Edits to a minibinder against a DUF1643 domain-containing protein

The target is a DUF1643 domain-containing protein with the sequence: MADRITRRHSDGGRRSTAVFSRCGVYRYALTREWGQGRRIAFVMLNPSVADHRRNDPTIARCESRARDLGATGYRIVNLFAFRATYPQELRGAADPVGPGNDATIRRAAAWADLVICAWGADGALLDRGAEVARMLRRDGYRLCHFGLTKNGAPRHPLYLPRALQPSFWD

The starting binder has the sequence: MARRRRRLSRRDRRLLRQFWRELREESRKGPSNIDLLFIASKFYNRGSPRGREEFWREYREVVR

The predicted pose of the binder on its target:
Amino acid sequence: MADRITRRHSDGGRRSTAVFSRCGVYRYALTREWGQGRRIAFVMLNPSVADHRRNDPTIARCESRARDLGATGYRIVNLFAFRATYPQELRGAADPVGPGNDATIRRAAAWADLVICAWGADGALLDRGAEVARMLRRDGYRLCHFGLTKNGAPRHPLYLPRALQPSFWD
Amino acid sequence: MARRRRRLSRRDRRLLRQFWRELREESRKGPSNIDLLFIASKFYNRGSPRGREEFWREYREVVR
Repeated sequence: MADRITRRHSDGGRRSTAVFSRCGVYRYALTREWGQGRRIAFVMLNPSVADHRRNDPTIARCESRARDLGATGYRIVNLFAFRATYPQELRGAADPVGPGNDATIRRAAAWADLVICAWGADGALLDRGAEVARMLRRDGYRLCHFGLTKNGAPRHPLYLPRALQPSFWD
Repeated sequence: MARRRRRLSRRDRRLLRQFWRELREESRKGPSNIDLLFIASKFYNRGSPRGREEFWREYREVVR
């Protein structure tokens, strides 16, 4: 997208990249790398306050899990690129997905060695979770999760046990 | 398993052999379930639809 801005930060052997819309309304991707090994793409609901320099609680949990799983990098992409603290705000947004977000998700899946979905029950909004899962499966990716909700959505990691291992989504 | 592979393309059969070779190599190191996920994801993503079907069937027999 021509209307995107990339921000970079390096500290303590960790290199970070965040891709925002120029207006700041969307965060399309957040990547952090600390080596040349295995890479994980996390497909989440939507971004909150994390950026190239700092984590929010959700990103901190994704990062610690990536390290525990032996990865040397991860990338966060989202069903909805619209930045919001509360999922209810997505319902009020004119375009919560964001221009070109599907391509960003596809690029993250291609970049990663493992794709973990963790968007929670709110991924049902606009049938978006099912749409993205179908898109990635059509591209040939076998998706993973840390568990499913009773309605079959991949669970958000914030309140899950840290030792929980991911498994393939059938 | 070998009988089902005869119905796959040459490319898909080659991918399956490479997957099992890489899995055996990693097993000598004492692989975790996460190592299996990474290896399986690598080869699954490269197969044709029919190859992916057979791959998934064989993978499930290993990890239950």

All structures and changes in binding described here are computed predictions, and none has been confirmed by measurement.

Mutant 1. The edit is Asn45 to Arg, and the predicted direction of binding, relative to the starting design, is upward. In the binder's second helix, Asn45 lies against target Tyr141 and hydrogen bonds to the backbone of target Arg142. Arginine keeps the tyrosine contact but bonds instead to the backbone of target Ala112 and Ala109. Its longer side chain, tipped with several hydrogen bond donors, probably suits carbonyl groups that asparagine cannot reach. This mutant becomes the running best.

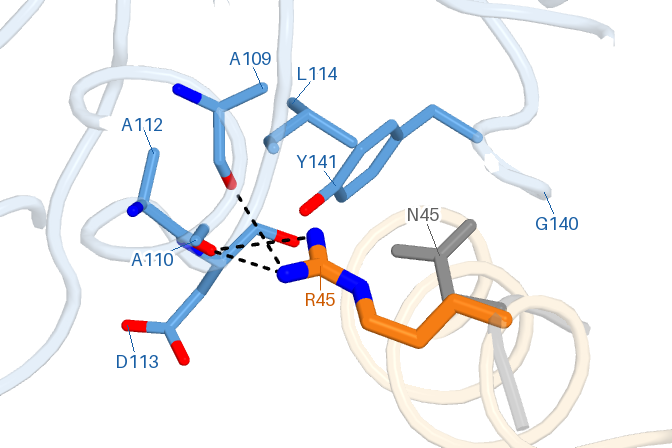
Binder Asn45 to Arg near target Ala109, Ala112 and Tyr141, with the old side chain gray, the new one orange and target residues blue. The close-ups each come from a single predicted structure, whose polar contacts are dashed; the discussion ignores those that don't recur across predictions.

Mutant 2. In comparison to the running best, the binder carrying Leu37 to Ile and Trp56 to Met shows a gain in predicted affinity. In the second helix, Leu37 touches target Pro166, Ser167 and Phe168, whereas isoleucine, branched closer to the backbone, meets target Leu114, Pro166 and Phe168. In the third helix, methionine preserves the contacts of tryptophan with target Arg142 and Phe168. Binder Arg45 also comes to rest against target Asp113. A better nonpolar fit is plausible, but neither edit can be credited separately. Both are carried forward.

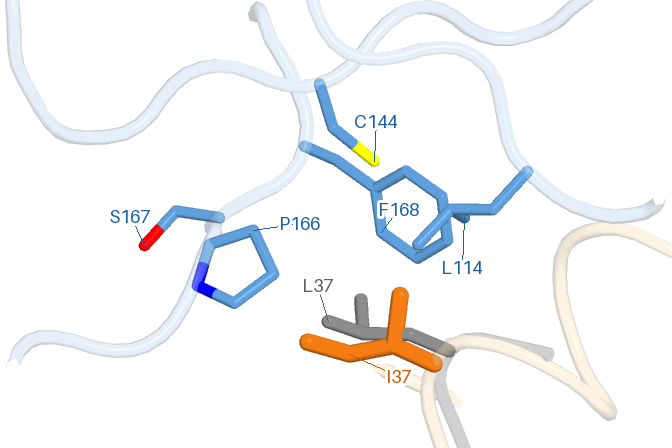
Binder Leu37 to Ile, with target Leu114, Cys144, Pro166, Ser167 and Phe168.

Mutant 3. Relative to the running best, Tyr59 to Phe together with Glu61 to Lys seems to leave predicted complex formation about the same. Both positions are in the binder's third helix. Phenylalanine lacks the hydroxyl of tyrosine but still lies against target Phe168. Position 61 reverses its charge without making a lasting contact with the target in either form. Neither edit is kept.

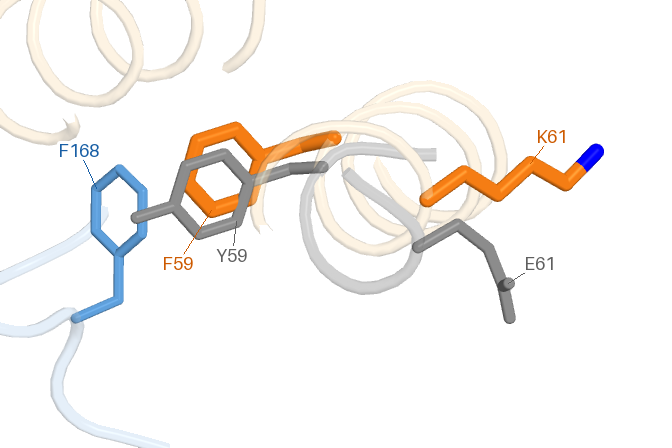
Binder Tyr59 to Phe and Glu61 to Lys, with target Phe168.

Mutant 4. With Tyr59 to Phe alone, the modelled association with the target is weaker than in the running best. Either ring touches target Phe168, and the hydroxyl shows no hydrogen bond to the target, so the contacts do not explain the loss. Comparison with mutant 3 suggests that Glu61 to Lys offsets a cost there. Tyr59 stays.

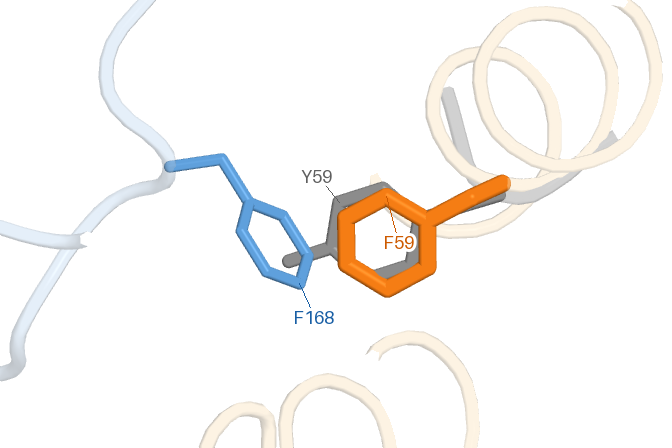
Binder Tyr59 to Phe beside target Phe168.

Mutant 5. Against the running best, the mutant combining Arg6 to Lys with Tyr59 to Phe loses on predicted affinity. Position 6, in a loop near the start of the binder, stays positive and has no stable partner on the target. Phe59 still meets target Phe168, but binder Arg45 no longer rests on target Asp113. Since Tyr59 to Phe is unfavorable by itself, the loss need not involve the lysine. Both edits are dropped.

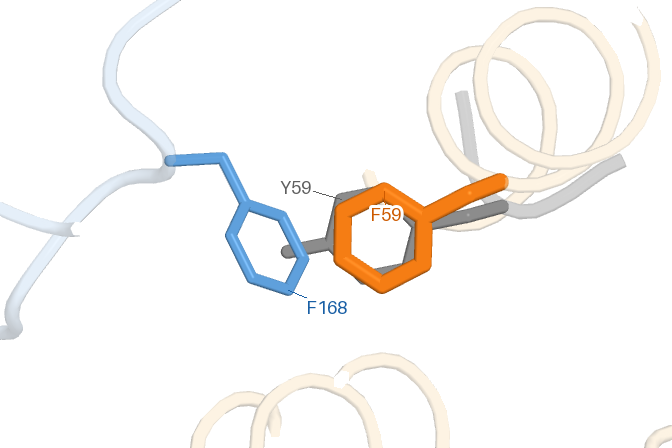
The Tyr59 to Phe edit of this mutant, with target Phe168.

Mutant 6. For Asn33 to Leu, computed binding moves downward from the running best. Asn33 sits in the binder loop just before the second helix and only grazes target Gln165, while leucine makes fuller contact with it. More contact is thus no guarantee of improvement. A nonpolar side chain may be a poor partner for the glutamine amide, or asparagine may better suit the shape of the loop. Asn33 is retained.

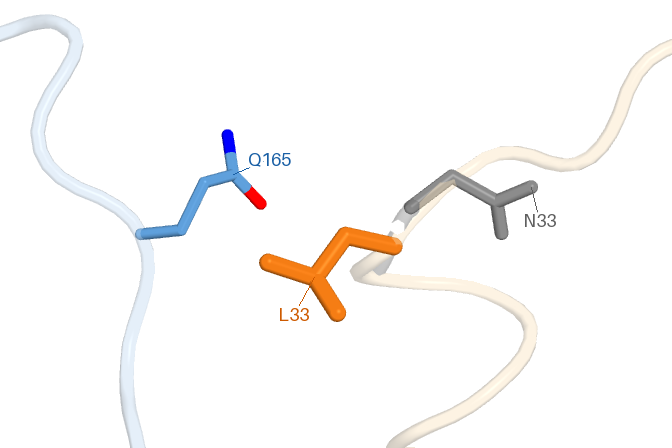
Binder Asn33 to Leu beside target Gln165.

Mutant 7. In comparison to the running best, the binder carrying Gln18 to Glu and Tyr59 to Phe shows a loss of predicted affinity. Position 18, in the binder's first helix, makes no persistent contact with the target as either amide or acid. Phe59 remains against target Phe168, while binder Ile37 loses touch with target Pro166. The outcome matches that of Tyr59 to Phe alone, leaving the effect of the added negative charge unclear. Neither edit goes forward.

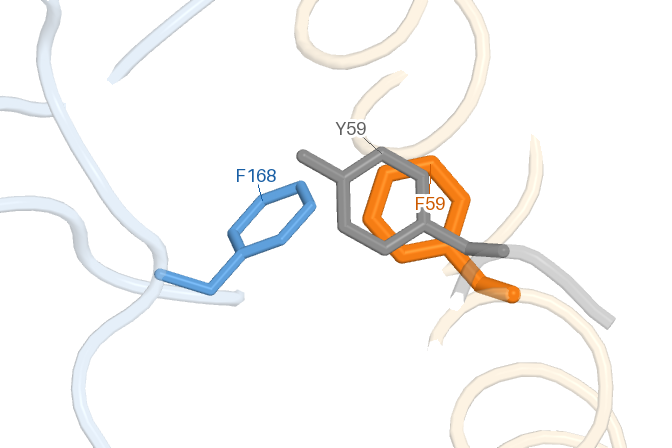
Target Phe168 and the binder's Tyr59 to Phe edit.

Mutant 8. Relative to the running best, Tyr59 to Pro is predicted to strongly disfavor complex formation. Proline gives up the contact that tyrosine makes with target Phe168, and binder Met56 parts from that ring as well. Proline has no backbone amide hydrogen to donate within a helix, so the edit probably distorts the third helix in addition to removing an aromatic surface. The running best stands.

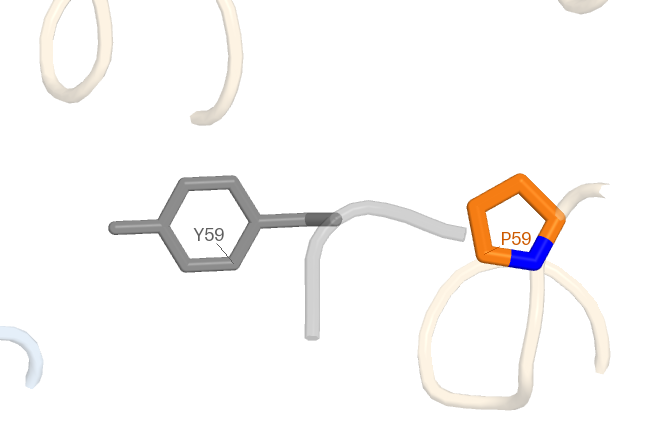
Binder Tyr59 to Pro, with the old binder superimposed on the new pose and no target residue near enough to draw.

Mutant 9. In the Ala40 to Arg mutant, the expected association with the target is far weaker than in the running best. The small methyl group of Ala40, in the binder's second helix, fits against target Phe168. With arginine there, the binder cannot be placed reliably, so its new contacts are unknown. The likely explanation is that a long, charged side chain does not fit a snug site beside an aromatic ring. Ala40 stays.

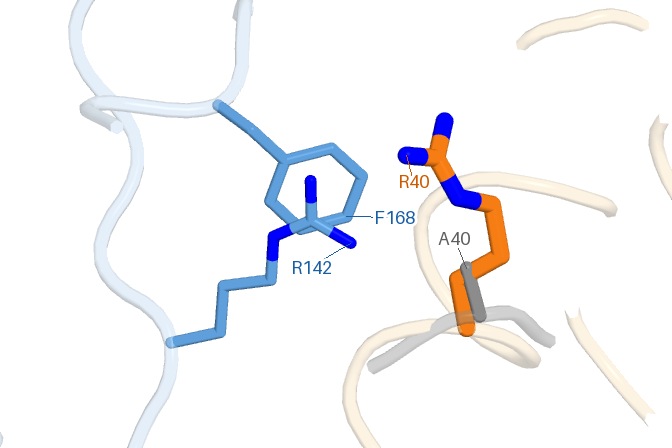
Binder Ala40 to Arg, with target Arg142 and Phe168.

Mutant 10. Against the running best, the Ile34 to Glu mutant loses heavily on computed affinity. Ile34, at the start of the binder's second helix, nestles against target Leu69 and Pro166. The glutamate version yields no trustworthy arrangement of the complex. Burying a carboxylate on this nonpolar patch would strip it of water without supplying a countercharge, which may account for the large loss. The edit is discarded.

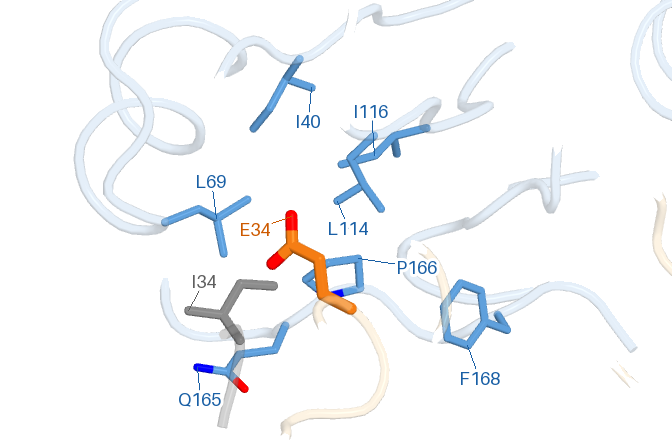
Binder Ile34 to Glu, overlaid on the earlier design's pose, among target residues including Leu69, Leu114 and Pro166.

Mutant 11. For Val63 to Thr, predicted binding moves upward from the running best. The position lies near the end of the binder's third helix, and neither residue engages the target consistently, so direct contacts do not explain the gain. Threonine resembles valine in shape but replaces a methyl with a hydroxyl, which might suit an exposed helix end. This mutant becomes the running best.

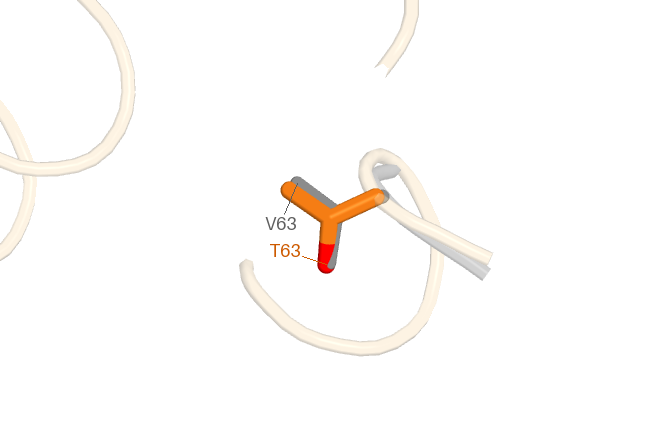
Binder Val63 to Thr, with no target residue close enough to show.

Mutant 12. In comparison to the running best, the binder carrying Ser41 to Ala shows a loss of modelled affinity. Ser41, in the second helix, touches target Phe168 and hydrogen bonds to the backbone of target Asp113. Alanine keeps the ring contact but cannot make that bond, and binder Ile37 also separates from target Cys144 and Ser167. The serine hydroxyl may therefore help to seat the helix in this design. Ser41 is retained.

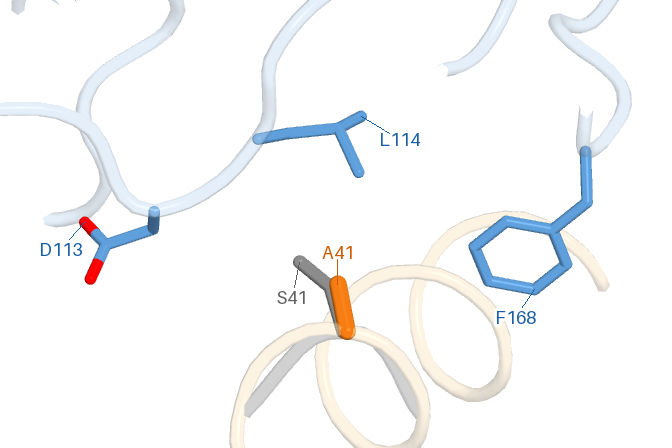
Binder Ser41 to Ala, with target Asp113, Leu114 and Phe168.

Mutant 13. Relative to the running best, Arg5 to Ala seems to leave computed complex formation essentially unaffected. Neither side chain at this binder loop position holds a contact with the target, consistent with the small effect of removing a long, charged group. The edit is not carried forward.

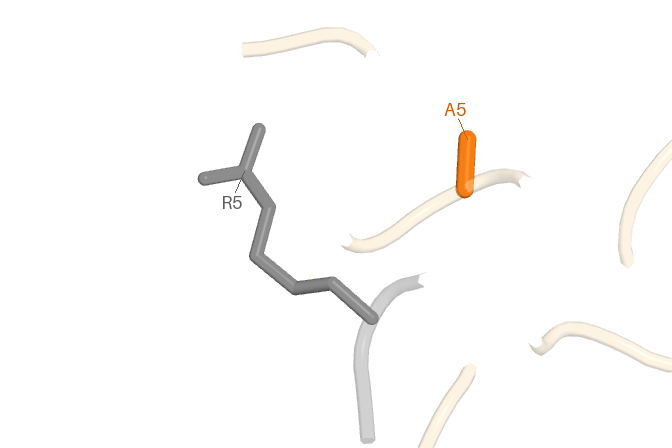
Binder Arg5 to Ala, with the old binder superimposed on the new pose and no target residue within drawing range.

Mutant 14. With Ser41 to Ala and Arg52 to Gln together, the predicted association is about as strong as in the running best. Ala41 again touches target Phe168 without bonding to the backbone of target Asp113. In the binder's third helix, Arg52 lies against target Gly140, which the shorter glutamine hardly reaches. Since Ser41 to Ala alone is unfavorable, the glutamine appears to compensate, although the reduced contacts do not show how. Neither edit is adopted.

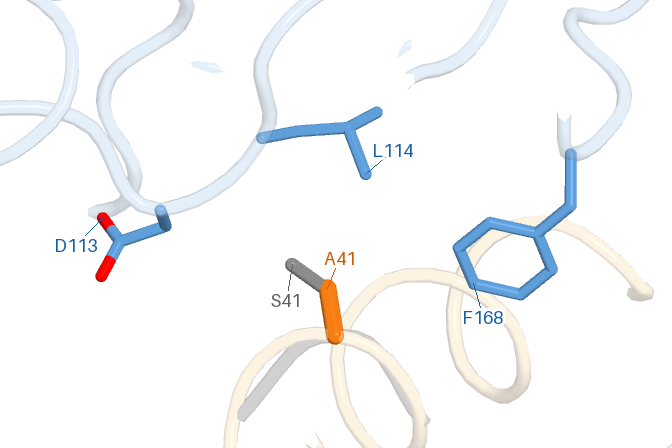
The Ser41 to Ala edit of this mutant near target Asp113, Leu114 and Phe168.

Mutant 15. Against the running best, the Gly47 to Ala mutant loses on expected affinity. Position 47 is in the loop joining the binder's second and third helices, and has no sustained target contact before or after. Elsewhere, binder Ile37 loses its contacts with target Cys144 and Ser167. Glycine allows backbone angles that are difficult for alanine, so a strained turn could shift the helices. Gly47 stays.

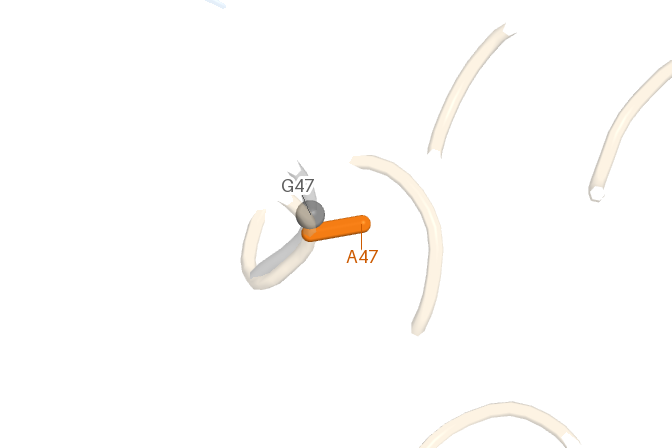
Binder Gly47 to Ala, with no target residue near enough to appear.

Mutant 16. The edit is Tyr59 to Phe, now in the binder containing Thr63, and the predicted direction of binding is downward from the running best. The ring still meets target Phe168, but binder Ile37 comes away from target Cys144 and Ser167. This could reflect a change in how the binder sits, though the role of the hydroxyl remains unexplained. The edit is dropped.

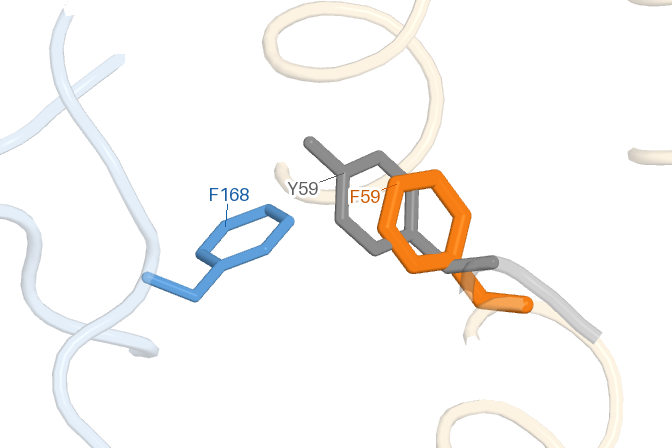
Binder Tyr59 to Phe in the Thr63 background, with target Phe168.

The overall best is mutant 11, which carries Leu37 to Ile, Asn45 to Arg, Trp56 to Met and Val63 to Thr. It is predicted to bind far better than the starting design, and its interface is modelled with confidence. Its sequence is: MARRRRRLSRRDRRLLRQFWRELREESRKGPSNIDLIFIASKFYRRGSPRGREEFMREYREVTR

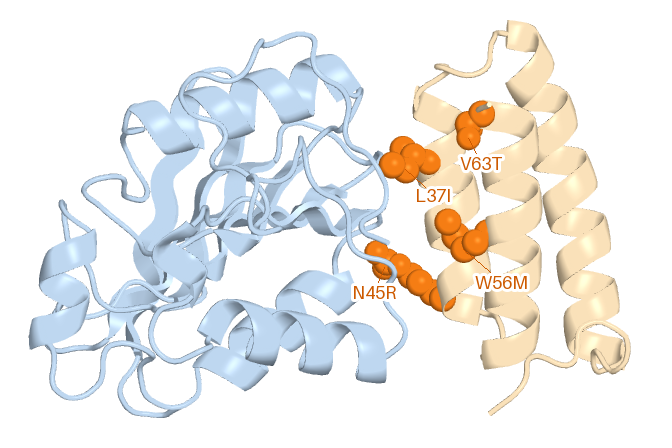
The whole final complex, with the target pale blue, the binder pale orange and the side chains that differ from the start as orange spheres.

For this target, the predictions favor a binder whose second helix carries most of the interface, much of it through nonpolar side chains. Binder Ile34 covers target Leu69 and Pro166, binder Ile37 reaches target Leu114, Cys144 and Pro166 through Phe168, and binder Phe38 lies against target Arg38, Ile40, Asp113 and Leu114. Target Phe168 is a hub, also met by the binder's small Ala40 and Ser41 and its larger Met56 and Tyr59. Ile37 and Met56 are supported only as a pair.

Around this core, the predictions favor hydrogen bonds to the target's backbone: from a serine at binder position 41 to target Asp113, and from an arginine at binder position 45 to target Ala109, Ala112 and Asp113. Binder Asp35 forms a salt bridge with target Arg38, and binder Tyr44 lies along target Gly140 through Arg142, though these, like binder Phe38, are untested by edits. Away from direct contact, the binder is predicted to do better with glycine at 47 and threonine at 63.

The predictions weigh most heavily against glutamate at binder position 34, arginine at 40 and proline at 59, which suggests keeping charge off the nonpolar patch, bulk out of the close fit with target Phe168, and proline out of the contacting helices. They also disfavor leucine at 33, alanine at 47 and, unless another edit compensates, alanine at 41 or phenylalanine at 59.